The target is a bacterial MarR family transcriptional regulator.

Target sequence: MSIQLKRIYDSVSDDDGRRVLVDGMWPRGVKKADAALDDWYKSVAPSSELRRWFGHDRDRWEKFRESYRAELDDADNEALDALREIVAQEDEVTLLFAARDTECNHAVVLKDWLEDAA

Starting minibinder sequence: SRAERLARQIRIVIAMLKNASEEEKEILYYILEELFEQLQDEPGFEEIWDRLKAQASRYWKYYPQ

All structures and binding effects here are computed, and none has been tested experimentally.

## Positions 40 and 50

Do the binder swaps Gln40→Leu and Asp50→Leu weaken the interaction? Yes, predicted binding falls sharply, and the starting design remains the current lead. Gln40 hydrogen-bonds to the target backbone at Gly24 and Trp26, and Asp50 at Gly29. Leucine's side chain cannot make such bonds, which may explain why the variant has no reliable placement.

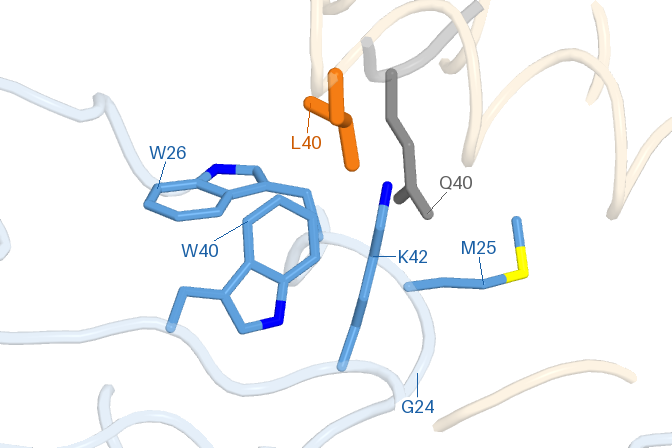
Gln40→Leu near target Gly24, Met25 and Trp26, with the old side chain gray, the new one orange and target residues blue. Throughout, dashed lines are the polar contacts of just the one model drawn; the discussion ignores those that don't recur across predictions.

## Positions 29, 60 and 62

Does binding rise after Tyr29→Phe, Trp60→Phe and Tyr62→Ala? No, it is predicted to drop steeply, leaving the binding geometry uncertain. Of the original residues, only Trp60 steadily touches the target, at Arg52, so shrinking its ring is a plausible cause.

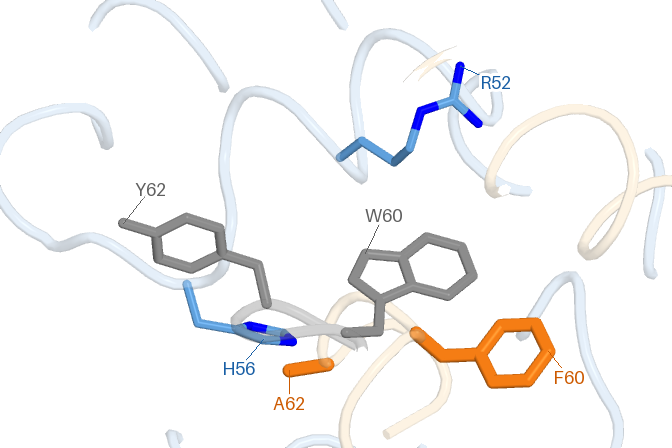
Tyr62→Ala and Trp60→Phe, overlaid on the earlier pose near target Arg52 and His56.

## Positions 36, 48 and 49

Do Phe36→Leu, Ile48→Glu and Trp49→Phe help or harm? They harm predicted binding, and no clear pose emerges. In the current lead, Phe36 rests on target Met25, while Trp49 lies against target Trp26 and hydrogen-bonds to its backbone. Phenylalanine lacks tryptophan's ring NH, though either other swap could also matter.

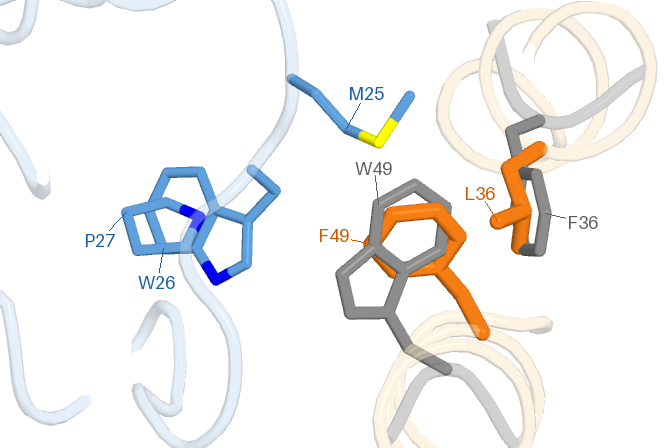
Trp49→Phe and Phe36→Leu beside target Met25, Trp26 and Pro27.

## Positions 33 and 45

Does the variant with Glu33→Asp and Phe45→Trp gain or lose affinity? It loses predicted affinity and cannot be placed with confidence. Glu33 hydrogen-bonds to target Ser48 and pairs with target Arg51 and Arg52, while Phe45 fits against target Trp26 and Lys32. A shorter acid or a bulkier ring may disturb that fit.

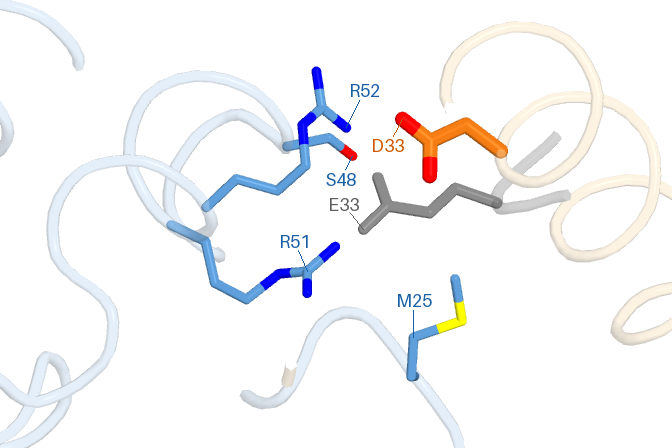
Glu33→Asp, overlaid on the earlier pose near target Ser48, Arg51 and Arg52.

## Positions 33, 45 and 53

Imagine the current lead with Glu33→Lys, Phe45→Tyr and Lys53→Met: how would its affinity compare? It is predicted to be much lower. The pose is unresolved, but Lys33 would bring positive charge toward target Arg51 and Arg52. Repulsion is a likely contributor, perhaps alongside altered packing at the other positions.

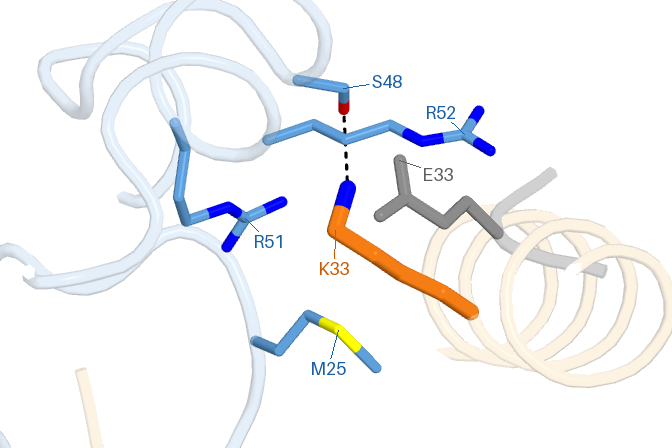
Glu33→Lys beside target Ser48, Arg51 and Arg52.

## Positions 17, 26 and 29

Do Leu17→Ala, Glu26→Asp and Tyr29→Phe weaken the interaction? No, the modeled interaction tightens, and this variant becomes the current lead. Phe29 settles against target Arg52, whereas tyrosine has no steady contact. Ring-on-arginine packing may outweigh binder Glu33's lost salt bridge to that residue, though the swaps are not tested separately.

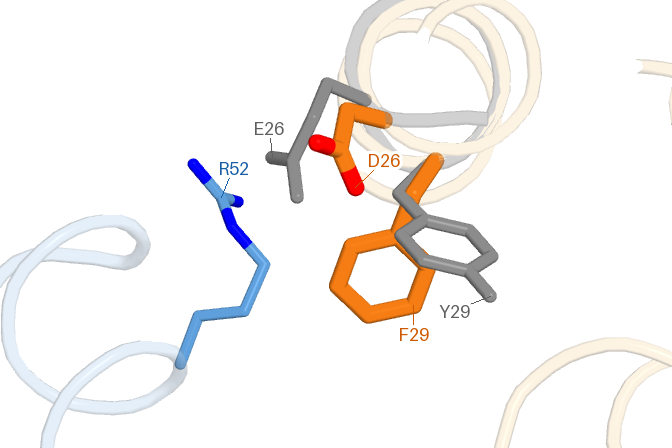
Tyr29→Phe and Glu26→Asp beside target Arg52.

## Positions 25, 53 and 62

Does binding rise after Lys25→Arg, Lys53→Arg and Tyr62→Ala? Yes, predicted binding rises, and all three carry forward. Arg53 keeps lysine's contact with target Arg28 and adds target Met25, perhaps through its broader, flat tip. Arg25 and Ala62 only graze the target, while binder Phe29, Tyr30 and Glu33 gain packing against target Ser48.

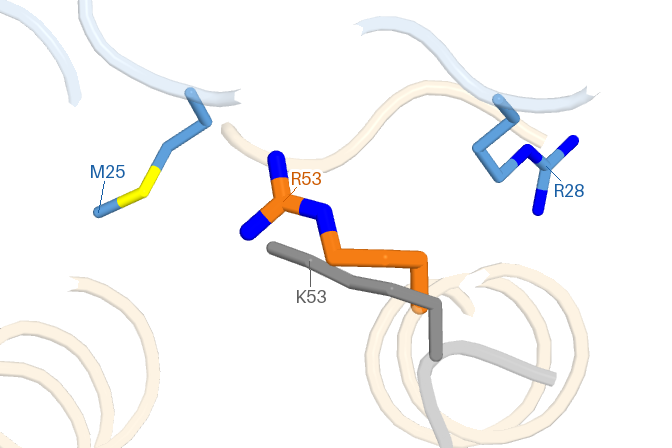
Lys53→Arg beside target Met25 and Arg28.

## Position 64

Does Pro64→Leu help or harm? It helps predicted binding and joins the current lead. Proline rests against target His56, whereas Leu64 hydrogen-bonds to it through the binder's backbone. Removing proline's ring frees the main chain, which may be the benefit, even though binder Gln65 loses a backbone hydrogen bond to target Arg28.

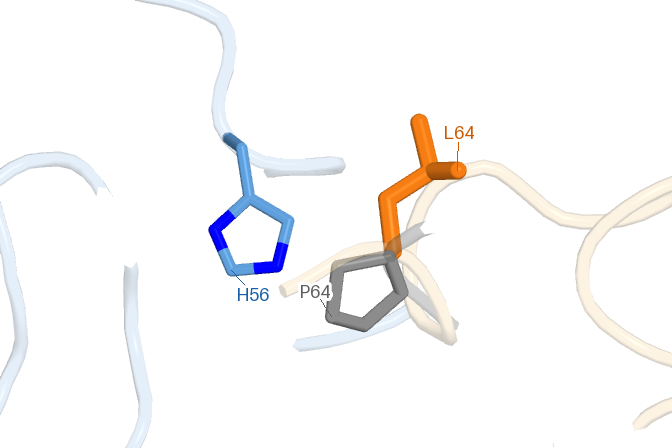
Pro64→Leu beside target His56.

## Positions 26, 29 and 33

Does the variant with Asp26→Asn, Phe29→Glu and Glu33→Asp gain or lose affinity? It loses predicted affinity. Neutral Asn26 gives up a salt bridge to target Arg52, and Glu29 loses the ring's contact with target Ser48. Asp33 pairs with target Arg51 and Arg52 but no longer hydrogen-bonds to the serine, suggesting that charge pairing alone is insufficient.

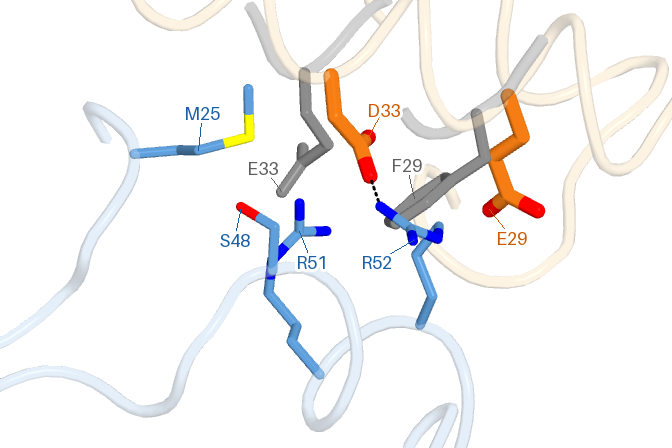
Glu33→Asp and Phe29→Glu beside target Ser48, Arg51 and Arg52.

## Positions 29, 54 and 61

How would a version with Phe29→Ile, Ala54→Asp and Lys61→Gly compare? Its predicted affinity is lower. Ile29 only brushes target Arg52, where phenylalanine packs, and Gly61 loses lysine's contact with target Gly55. New contacts, including a salt bridge from Asp54 to target Arg28, apparently fail to compensate.

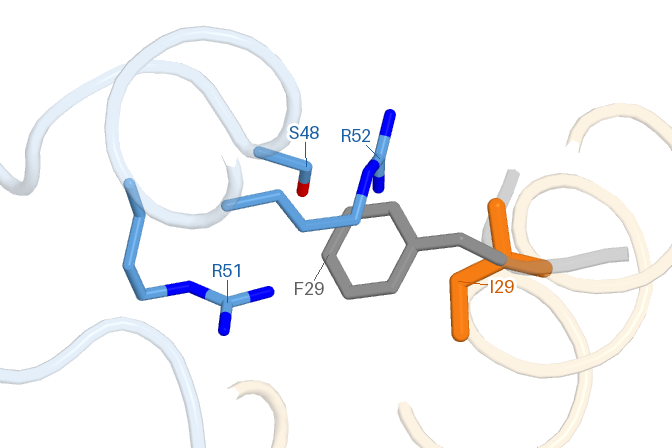
Phe29→Ile beside target Ser48, Arg51 and Arg52.

## Positions 30 and 54

Do Tyr30→Phe and Ala54→Leu weaken the interaction? No, it is predicted to tighten, and both swaps are kept. Phe30 preserves tyrosine's contacts with target Ser48 and Glu49. Leu54 lies against target Arg28, which alanine hardly reaches, so added nonpolar packing is a possible explanation, though neither swap is isolated.

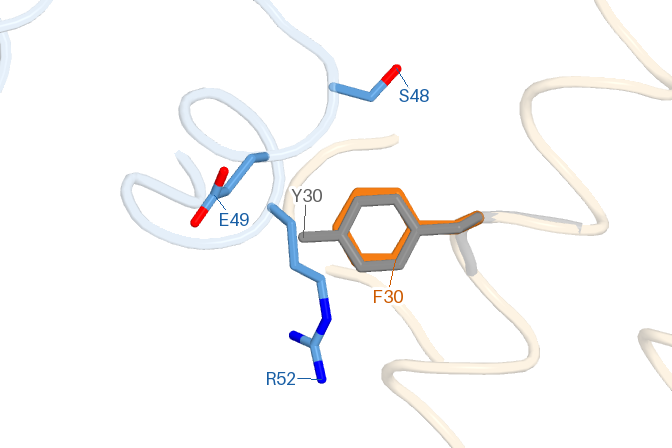
Tyr30→Phe beside target Ser48, Glu49 and Arg52.

## Positions 60, 62 and 64

Does binding rise after Trp60→Met, Ala62→Tyr and Leu64→Pro? No, predicted binding falls sharply. Met60 loses tryptophan's packing against target Arg52, Pro64 loses the backbone bond to target His56, and Tyr62 makes only glancing contact. Together the swaps seem to loosen the binder's tail.

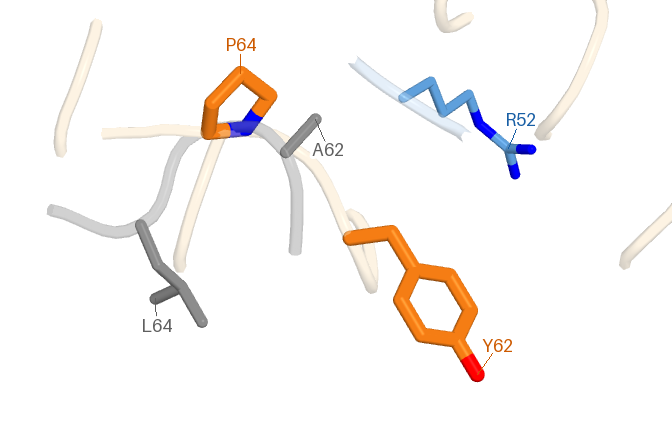
Ala62→Tyr and Leu64→Pro near target Arg52, with the old binder overlaid on the new pose.

## Positions 22, 29 and 46

Do Glu22→Tyr, Phe29→Leu and Glu46→Leu help or harm? They greatly harm predicted binding. Tyr22 forfeits a salt bridge to target Arg52, and Leu29 keeps touching that arginine but leaves target Ser48. Leu46 trades a hydrogen bond to the backbone of target Lys32 for packing against target Trp26. The lost polar contacts may outweigh the gains.

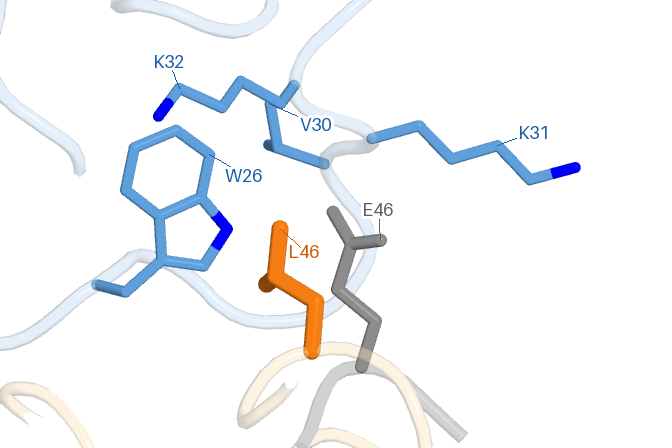
Glu46→Leu beside target Trp26, Val30, Lys31 and Lys32.

## Positions 30, 53 and 54

Does the variant with Phe30→Tyr, Arg53→Met and Leu54→Ala gain or lose affinity? It loses a great deal of predicted affinity. Tyr30 disengages from target Ser48 and Glu49, Met53 keeps target Arg28 but loses target Met25, and Ala54 scarcely reaches the arginine. Thinner packing along both helices probably contributes.

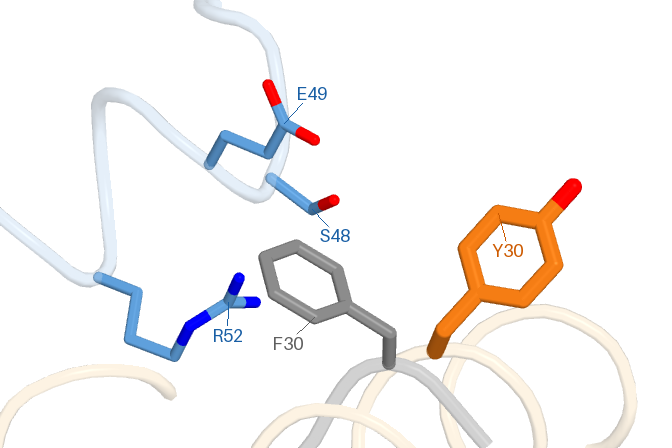
Phe30→Tyr beside target Ser48, Glu49 and Arg52.

## Position 53

Imagine only Arg53→Tyr: how would affinity compare? It is predicted to be roughly unchanged, and the current lead keeps arginine. Both side chains lie against target Met25 and Arg28, suggesting that a broad, flat group matters more here than positive charge.

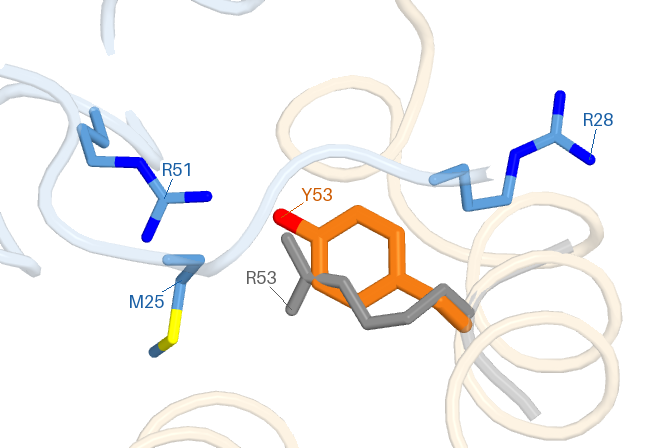
Arg53→Tyr beside target Met25, Arg28 and Arg51.

## Positions 33, 37 and 63

Do Glu33→Leu, Glu37→Tyr and Tyr63→His weaken the interaction? Yes, the predicted loss is large, with no dependable pose. In the current lead, Glu33 bonds to target Ser48 and Arg51, and Glu37 pairs with target Lys42. Removing both acids probably costs more than replacing Tyr63, which only skims the target.

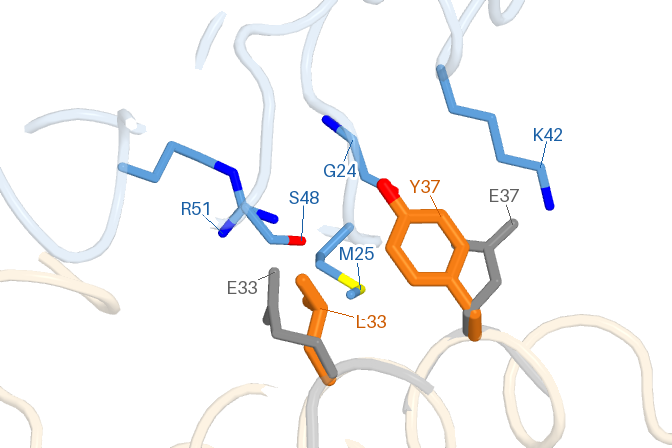
Glu33→Leu and Glu37→Tyr, overlaid on the earlier pose near target Lys42, Ser48 and Arg51.

## Positions 33, 36 and 65

Does binding rise after Glu33→Ile, Phe36→Trp and Gln65→Asp? No, predicted binding plunges, and the binder's placement is uncertain. Ile33 cannot make glutamate's polar bonds, and Trp36 may crowd target Met25. The shorter Asp65 may also miss glutamine's hydrogen bonds to target Tyr9 and the backbone of target Arg28.

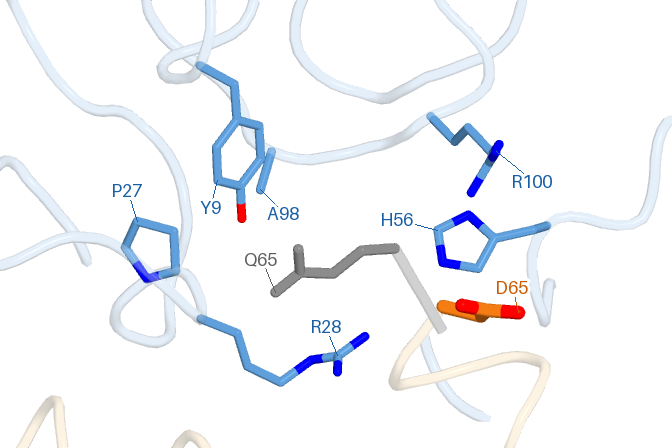
Gln65→Asp, overlaid on the earlier pose near target Tyr9, Arg28 and His56.

## Positions 26, 29 and 45

Do Asp26→Asn, Phe29→Val and Phe45→Tyr help or harm? They severely harm predicted binding, leaving no trustworthy pose to inspect. Losing the charge of Asp26 and the ring of Phe29 may loosen the hold on target Arg52, while Tyr45's hydroxyl may fit poorly beside target Trp26 and Lys32.

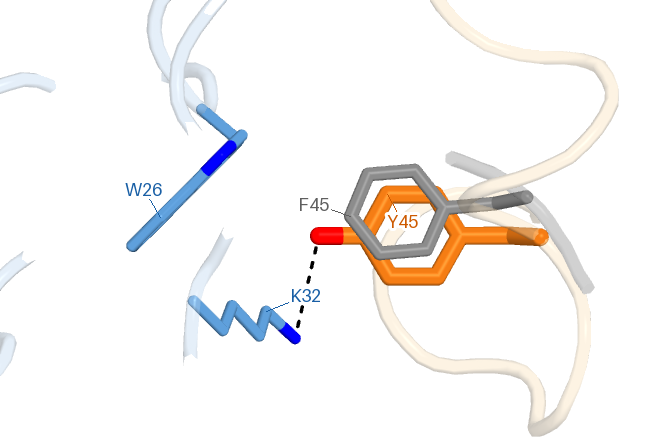
Phe45→Tyr beside target Trp26 and Lys32.

## What the predictions favor

The best design carries Leu17→Ala, Lys25→Arg, Glu26→Asp, Tyr29→Phe, Tyr30→Phe, Lys53→Arg, Ala54→Leu, Tyr62→Ala and Pro64→Leu. It is predicted to bind far better than the start, with a confidently modeled interface.

Final sequence: SRAERLARQIRIVIAMAKNASEEERDILFFILEELFEQLQDEPGFEEIWDRLRLQASRYWKAYLQ

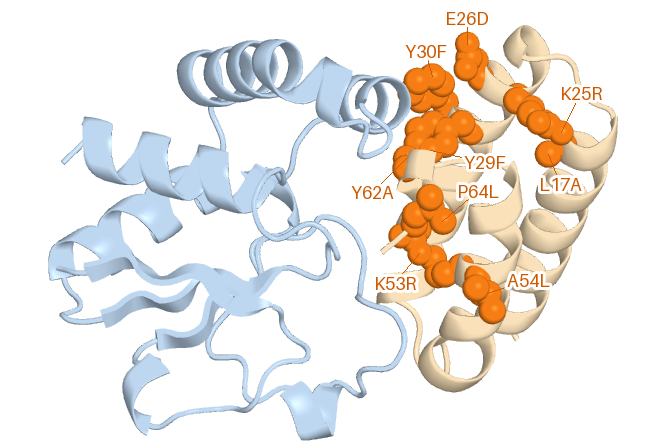
The final complex, with the target pale blue, the binder pale orange and side chains that differ from the start as orange spheres.

On the binder's second helix, the predictions favor acids facing the target's positive charges: Glu22 and Asp26 for Arg52, Glu33 for Arg51, and Glu37 and Asp41 for Lys42. Between them, binder Phe29 and Phe30 cover the area around target Ser48, and Phe36 meets target Met25.

The target stretch from Gly24 to Lys32 appears to want hydrogen bonds to its backbone, supplied by binder Gln40, Glu46, Trp49 and Asp50. It also takes packing from binder Phe45, Leu54, and arginine or tyrosine at 53. In the binder's tail, the predictions favor Trp60 against target Arg52, leucine over proline at 64, and a hydrogen-bonding Gln65.

They disfavor removing the acids, making the polar anchors hydrophobic, shrinking the aromatic side chains at 29, 36, 49 and 60, or enlarging Phe45. Most of these lessons come from combined swaps, so the overall pattern is better supported than any single position's share in it.